# Nanobody substitutions against an archaeal DUF309 domain-containing protein

Target sequence: MPPSAQPLSADEEAALEEGCALFDEGKFWHAHESWEDLWNDLKRRSAASNEILLIQGLIQTAALLLHHQRKNRGGVEKQWAKLKPKLDGWTTAWGLDIATHFTVIQSYAEDAGEWTLRAEHHQLPRA

Starting nanobody (VHH): QVQLQESGGGLVQSGGSLRLSCAASRNLGSRYDMGWYRQAPGNQRELVASINSDGITNYVDSVKGRFTISRDIAENTVYLQMNSLNPEDTAVYYCKGARNFRSYTLEYWGKGTQVTVSS

Folding the sequences together gives this model.
């Protein structure tokens, strides 16, 4: 069975939504920092380990796209290796289409060195 | 992008009361510092009242005891209750939300609502 995530509290949902809005604007550094609030909240309340890994993986997708914008191949490859085991296997969570997002991020990882894709026009998929 | 929408302004006689509301277009949660500012013609925008992420309030001296800032996190709205108004309170009132991160600040302003206090 694919994993499922529990509903977020109001503050947790605010951090998720803020990060999503910043991600959609191409502000990946800012999205990464907003999602760290969610990550810390989940750790603080001892959420399920797969949920903590899920937000870590989302943070790393933003970091990957930041490295892609800077044409940093090593950074892209490092983030892909870290995020892959965290996001692989999810379908949807917290109103997001994780499976589609994962596939799109994989295409950016494969684009490293070619630099043909433009990350700031990518919208984070919703379920 | 967050929109802050003020409401509740208008014309009121001296001694009267108004309640301003500021609704955010997206859930801001409890982590933002929220505040009310005002600007009368020819003056700089000044802080009137603030409420930080810990719920601590501050007021400029000229409104202490007359104005009360409050927030409803569930409704994503901040209020300014203004009592015992006098003509010197006449101004455009602006809502502000701000949050500092390590390397940048998120800051949002409303478009303002006019408060006019007649004698």
């Amino acid at each position: 069975m694919p994993p499922s995530a529990q509903p977020l509290s109001a503050d947790e949902e605010a951090a998720l939504e803020e990060g999503c809005a910043l991600f959609d604007e191409g502000k990946f550094w800012h999205a990464h920092e907003s999602w760290e609030d969610l990550w810390n909240d989940l750790k603080r309340r001892s959420a399920a380990s797969n949920e903590i890994l899920l937000i870590q993986g989302l943070i790393q997708t933003a970091a990957l796209l930041l490295h892609h914008q800077r044409k940093n191949r090593g950074g892209v490859e490092k983030q892909w290796a870290k995020l892959k085991p965290k996001l692989d296997g999810w379908t949807t969570a917290w109103g997001l289409d994780i499976a589609t997002h994962f596939t799109v991020i994989q295409s950016y990882a494969e684009d490293a060195g070619e630099w043909t894709l433009r990350a700031e026009h990518h919208q984070l998929p919703r379920a | 992008q967050v929109q802050l929408q003020e409401s509740g302004g208008g014309l009121v006689q001296s001694g009267g009361s108004l309640r301003l509301s500021c609704a955010a277009s997206r859930n801001l949660g409890s982590r933002y510092d929220m505040g009310w500012y005002r600007q009368a013609p020819g003056n700089q925008r000044e802080l009137v009242a603030s409420i930080n992420s810990d719920g601590i309030t501050n007021y400029v001296d000229s409104v202490k005891g007359r104005f009360t800032i409050s927030r409803d996190i569930a409704e994503n709205t901040v209020y300014l209750q203004m009592n015992s108004l006098n003509p010197e309170d006449t101004a455009v009132y602006y809502c502000k939300g701000a949050r500092n991160f390590r390397s940048y600040t998120l800051e949002y302003w409303g478009k303002g609502t006019q408060v006019t206090v007649s004698s």

The site was a helical surface rich in acidic residues, including target Asp11, Glu18, Glu33, Asp37 and Asp41, with nonpolar and aromatic side chains at target Leu22, Trp29 and His30. The nanobody approached it mainly through CDR1 and CDR3. Numbering runs sequentially along each chain, without an antibody scheme, and residues belong to the nanobody unless labelled as the target's.

Every structure and binding outcome here was computed, not measured. Each variant was built from and compared with the baseline, the best design up to that point.

## Phe101Arg

Phe101Arg in CDR3 gave a predicted gain in affinity and became the baseline. Phenylalanine had rested against target Glu33 and Ser34. Arginine formed salt bridges with target Glu18 and Asp37 and hydrogen-bonded to the backbone of target Glu33. A positive charge among these carboxylates apparently outweighed losses elsewhere, including Arg26's salt bridge with target Glu18.

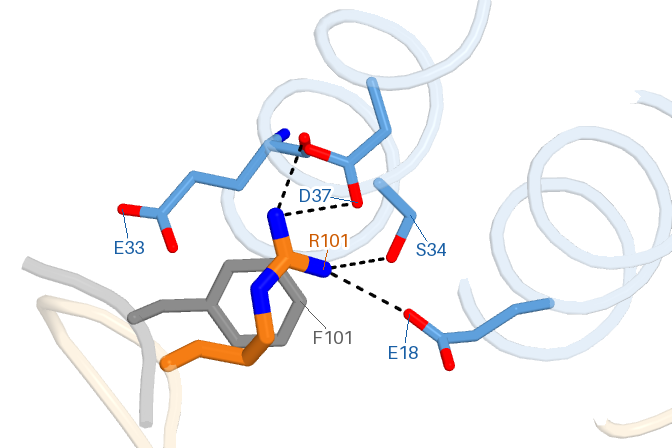
Phe101Arg beside target Glu18, Glu33, Ser34 and Asp37, with the old side chain gray, the new one orange and target residues blue. Only one of the repeated predictions is pictured each time, with dashes for its possible hydrogen bonds; the text follows the consensus of the predictions, so the two can differ.

## Leu28Phe and Arg101Lys

With Leu28Phe in CDR1 and Arg101Lys in CDR3, predicted affinity was higher, and both were carried forward. Lysine kept the salt bridges to target Glu18 and Asp37 but lost the backbone hydrogen bond. Phe28, like leucine, only grazed target Ala14. Nearby, Arg31 gained a salt bridge with target Asp11, and Asn27's backbone a hydrogen bond to target Glu17. Neither substitution could be credited individually.

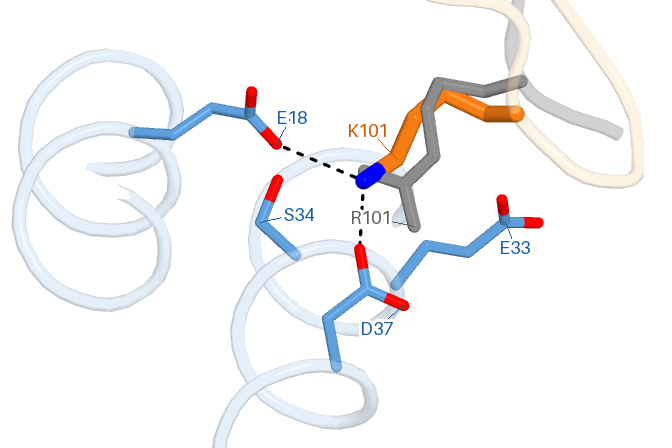
Arg101Lys with target Glu18, Glu33, Ser34 and Asp37.

## Asn58Ser

Asn58Ser in CDR2 left predicted affinity about the same and was not kept. Neither side chain made lasting contact with the target.

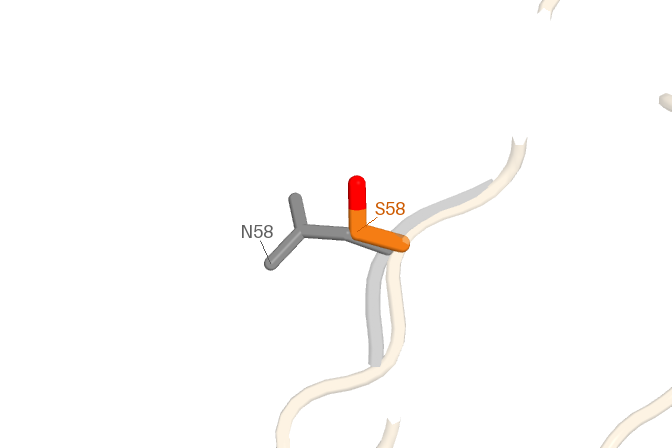
Asn58Ser, with no target residue near enough to draw.

## Tyr104Arg and Leu106Phe

Pairing Tyr104Arg with Leu106Phe in CDR3 brought a large predicted loss. Tyrosine had lain against target His30 and Glu33 and hydrogen-bonded to the backbone of target His30; arginine retained only the packing with that histidine. Phe106 met target Glu18 and Leu22 as leucine had, while Arg31 lost its hold on target Asp11. Either substitution could have been responsible.

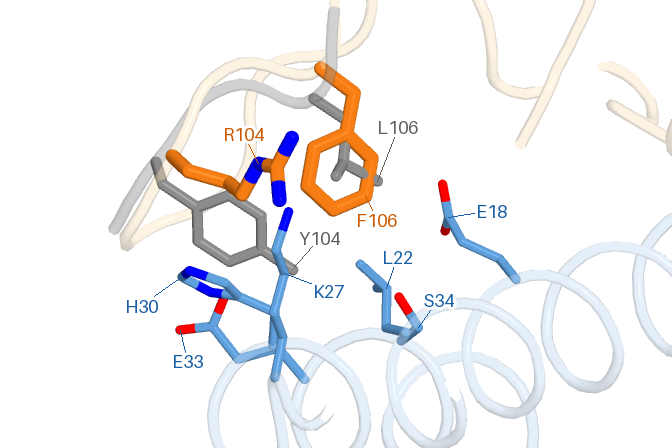
Tyr104Arg and Leu106Phe with target Glu18, Leu22, Lys27, His30, Glu33 and Ser34.

## Leu106His

Predicted affinity was much lower with Leu106His. Histidine kept leucine's contacts with target Glu18 and Leu22 and added a hydrogen bond to the glutamate. However, salt bridges from Arg99 to target Glu18 and from Arg31 to target Asp11 disappeared. A rigid, polar ring may have fitted here less well than an aliphatic side chain.

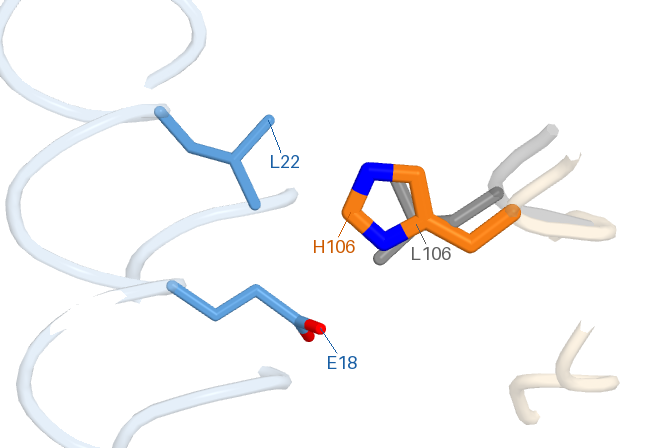
Leu106His with target Glu18 and Leu22.

## Lys101Asp

Lys101Asp caused a large predicted loss. Lysine's salt bridges with target Glu18 and Asp37 vanished, and aspartate found no stable partner, probably because those carboxylates repelled it. Arg102 switched from target Glu36 to target Asp37, and Arg31 let go of target Asp11.

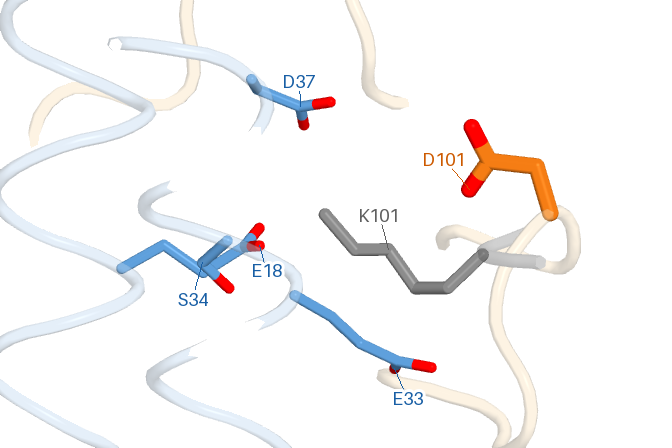
Lys101Asp with target Glu18, Glu33, Ser34 and Asp37.

## Lys101Ala

For Lys101Ala, predicted affinity was lower, though less severely than with aspartate. Alanine only brushed target Glu33. Arg31 took over lysine's partners, target Glu18 and Asp37, but abandoned target Asp11 and Asp41. The series suggested that removing the positive charge at 101 was costly and reversing it costlier still.

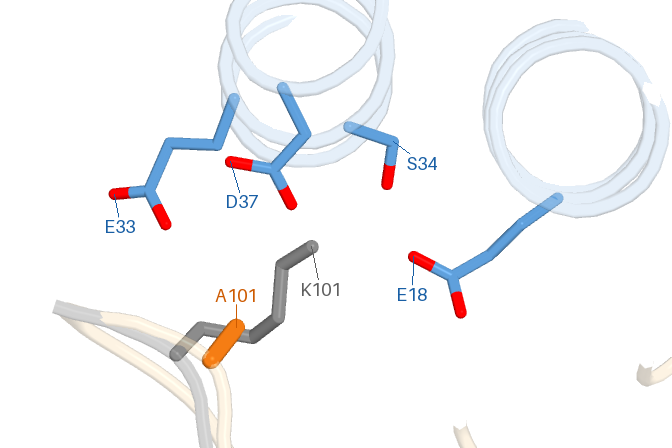
Lys101Ala with target Glu18, Glu33, Ser34 and Asp37.

## Arg26Tyr and Ser30Arg

Arg26Tyr and Ser30Arg together in CDR1 produced a large predicted loss. Arg26 had lain against target Glu18, and Ser30 had hydrogen-bonded to target Asp11 through both backbone and side chain. The variant could not be placed reliably on the target, so no new contacts could explain the loss or assign it to either substitution.

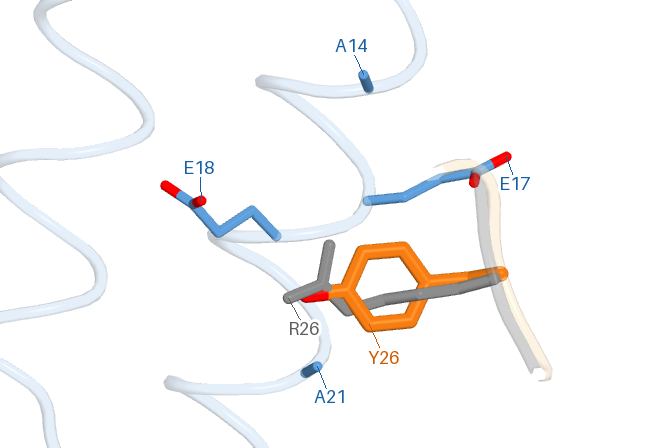
Arg26Tyr with target Ala14, Glu17, Glu18 and Ala21.

## Arg26Ser

Arg26Ser lowered predicted affinity. Serine lost arginine's packing against target Glu18 and scarcely reached target Glu17. A new hydrogen bond from Arg102's backbone to target Glu33 did not compensate. Arginine's length and charge both plausibly suited this acidic stretch.

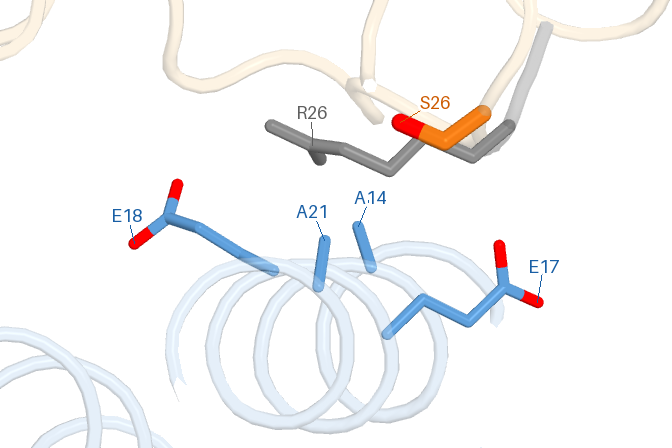
Arg26Ser with target Ala14, Glu17, Glu18 and Ala21.

## Leu106Tyr

A large predicted loss followed Leu106Tyr. Tyrosine still touched target Glu18 and Leu22, but the same Arg31 and Arg99 salt bridges broke as with histidine, and Tyr104 lost its hydrogen bond to the backbone of target His30. Every ring tried at 106 accompanied a large predicted loss, suggesting that leucine's shape mattered, although phenylalanine was never tested alone.

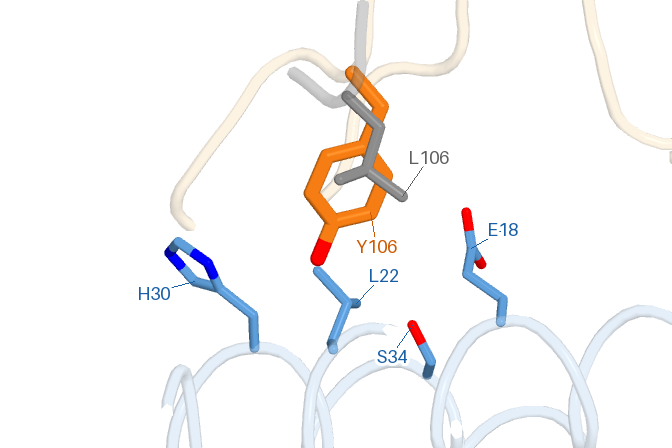
Leu106Tyr with target Glu18, Leu22, His30 and Ser34.

## Arg102Tyr and Tyr104Thr

Predicted affinity was far lower when Arg102Tyr and Tyr104Thr were combined in CDR3. The pair removed the arginine that bridged to target Glu36 and the ring that covered target His30 and Glu33. The modelled complex was too uncertain to show what replaced these contacts, and the two effects could not be separated.

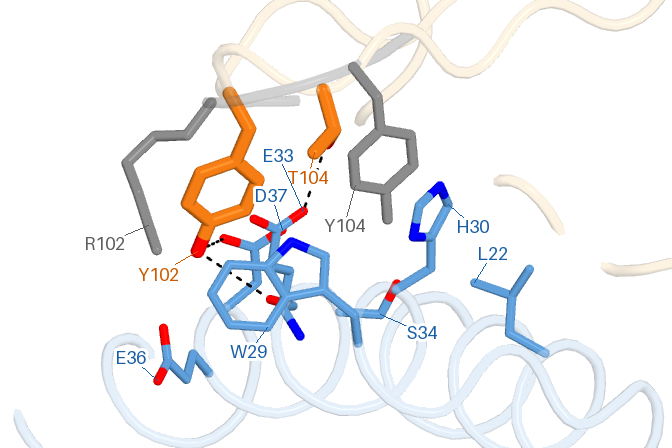
Arg102Tyr and Tyr104Thr with target Leu22, Trp29, His30, Glu33, Ser34, Glu36 and Asp37.

## Arg31Tyr and Arg102Gln

Arg31Tyr in CDR1 with Arg102Gln in CDR3 led to a large predicted loss. Tyr31 stayed against target Asp11 but could not reproduce arginine's salt bridges with target Asp11 and Asp41. Gln102 lost the bridge to target Glu36. Removing positive charge from an acidic interface was the likely cause, even though Arg31 had sat near the like-charged target Arg44. Each substitution's share remained unknown.

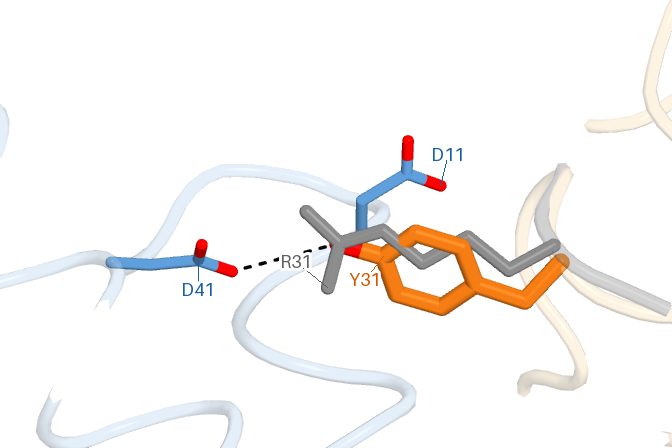
Arg31Tyr with target Asp11 and Asp41.

## Ser103Tyr

Ser103Tyr in CDR3 yielded a predicted gain and became the baseline. Serine had hydrogen-bonded to target Glu33, whereas tyrosine made no persistent target contact. Its neighbour Tyr104 gained packing against target Trp29 but lost its hydrogen bond to the backbone of target His30, and Arg102 lost its bridge to target Glu36. The loop may have settled more favorably, but the contacts did not clearly explain the gain.

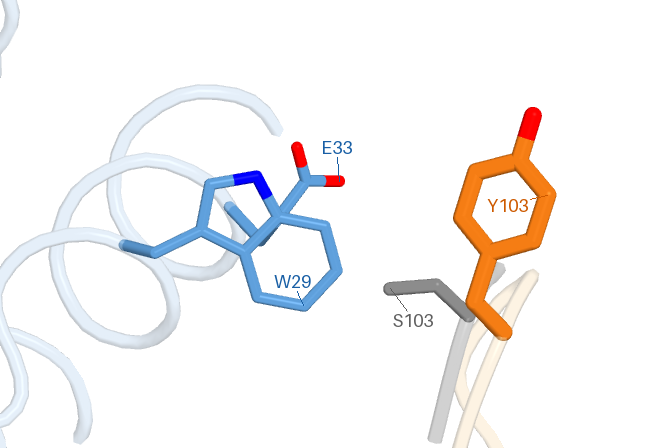
Ser103Tyr with target Trp29 and Glu33.

## Arg99Asp

With Arg99Asp in CDR3, predicted affinity fell sharply. Arginine had formed a salt bridge with target Asp37, and the variant had no dependable binding pose. As at 101, a carboxylate facing the acidic surface probably replaced attraction with repulsion.

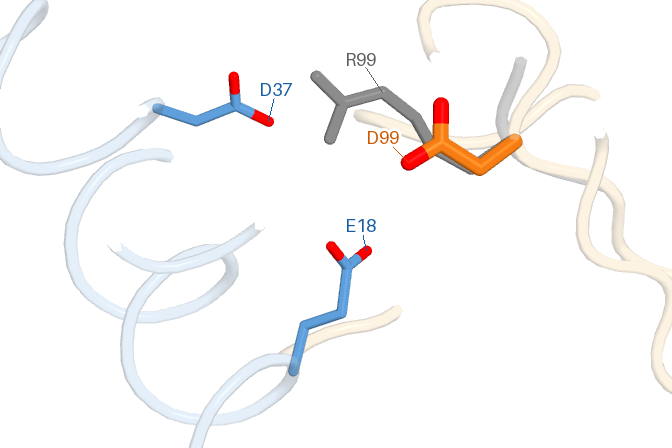
Arg99Asp laid onto the baseline's pose, with target Glu18 and Asp37.

## Asn100Arg

Asn100Arg in CDR3 made essentially no difference to predicted affinity and was not adopted. Neither residue engaged the target consistently, suggesting that extra positive charge did little without a partner in reach.

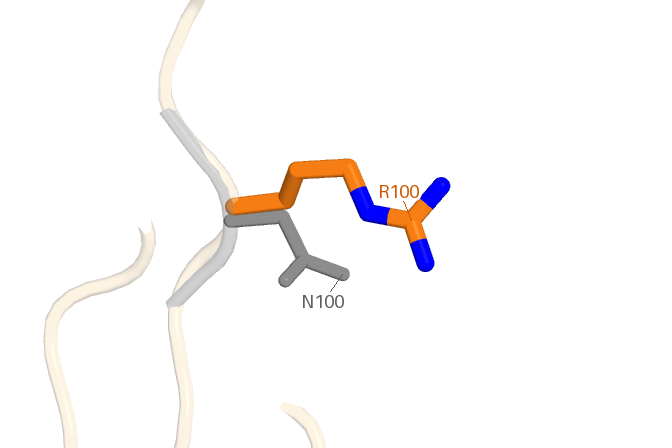
Asn100Arg, with no target residue close enough to show.

## Asn27Trp

Asn27Trp in CDR1 resulted in a large predicted loss. Asparagine had sat against target Ala14, hydrogen-bonding to target Glu13, to the backbone of target Ala10 and, through its own backbone, to target Glu17. Tryptophan instead lay along target Glu17, Glu18 and Ala21. The pose shifted, separating Arg26 from target Glu17 and Glu18 and breaking the hydrogen bond from Ser30's backbone to target Asp11. The indole was probably too bulky for asparagine's place.

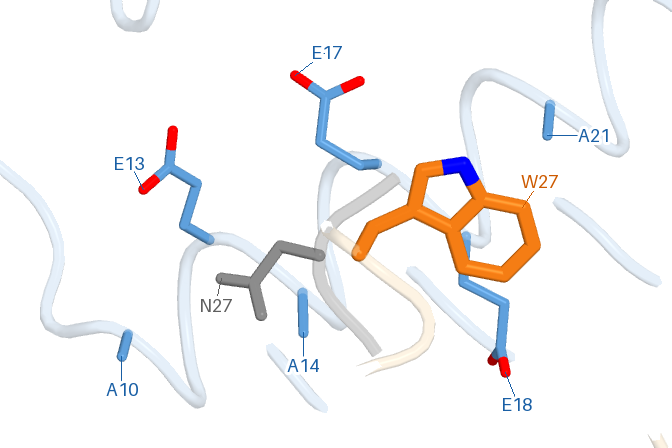
Asn27Trp with target Ala10, Glu13, Ala14, Glu17, Glu18 and Ala21.

## Gly29Arg

Predicted affinity was much lower for Gly29Arg in CDR1. Glycine had only skimmed target Asp11 and Ala14, whereas arginine pressed against target Ala10 and Ala14. Asn27 lost its hydrogen bonds to target Ala10 and Glu13, and Arg26 left target Glu18, gaining a salt bridge with target Glu13. The loop may have needed glycine's small size or backbone flexibility.

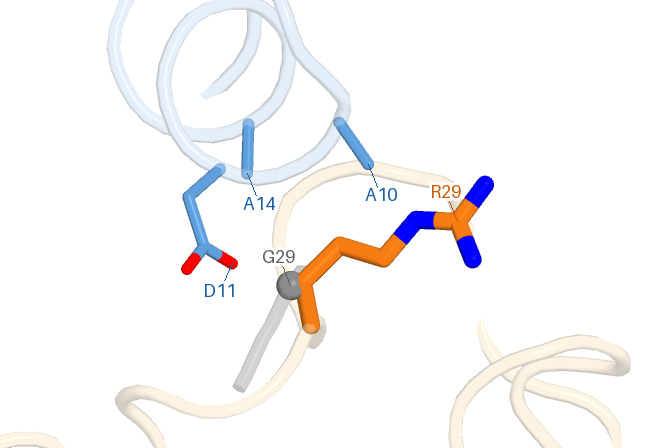
Gly29Arg with target Ala10, Asp11 and Ala14.

## Asn27Ile

Asn27Ile left predicted affinity roughly unchanged, and the baseline stood. Isoleucine gave up asparagine's hydrogen bonds but nestled against target Ala10, Glu13 and Ala14. Set beside tryptophan, this suggested that size mattered more than polarity at 27.

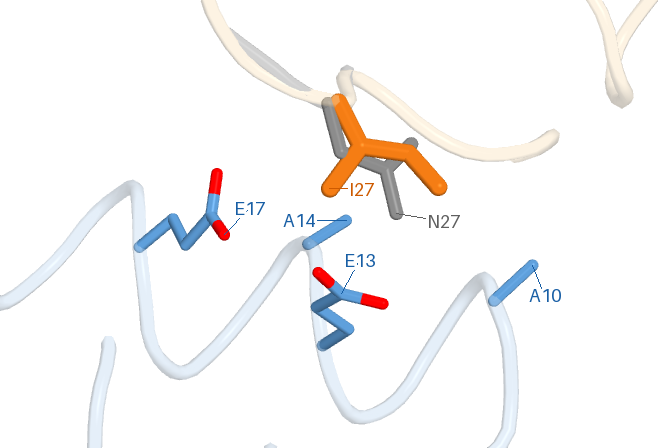
Asn27Ile with target Ala10, Glu13, Ala14 and Glu17.

## The resulting design

The best design overall was the Ser103Tyr variant, which differed from the start by Leu28Phe, Phe101Lys and Ser103Tyr. Its predicted affinity was far higher than the starting nanobody's, and its interface was modelled with confidence.

Final sequence: QVQLQESGGGLVQSGGSLRLSCAASRNFGSRYDMGWYRQAPGNQRELVASINSDGITNYVDSVKGRFTISRDIAENTVYLQMNSLNPEDTAVYYCKGARNKRYYTLEYWGKGTQVTVSS

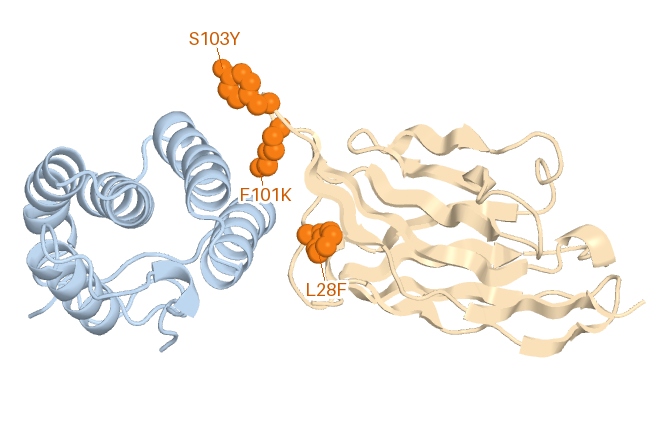
The whole final complex, with the target pale blue, the nanobody pale orange and side chains that differ from the start as orange spheres.

## What the target wanted from a binder

The predictions favored positive side chains placed within reach of specific carboxylates: lysine or arginine at 101 between target Glu18 and Asp37, Arg99 at target Asp37, and Arg26 along target Glu17 and Glu18. Arg31 bridged target Asp11 and Asp41, though it was replaced only as part of a pair.

Around these charges, they favored close fit: glycine at 29, a compact asparagine or isoleucine at 27, and leucine at 106 against target Glu18 and Leu22. Ser30 and Tyr32 supplied hydrogen bonds to target Asp11 and Glu18 respectively, and Tyr104 covered target Trp29, His30 and Glu33, although none of these was varied alone. Tyrosine was preferred over serine at 103, perhaps indirectly.

The predictions argued against acidic residues at 99 or 101, short side chains at 26 or 101, bulk at 27 or 29, and rings at 106. Added positive charge was no general remedy: it did nothing at 100, which lacked a target partner, and brought a large predicted loss at 29.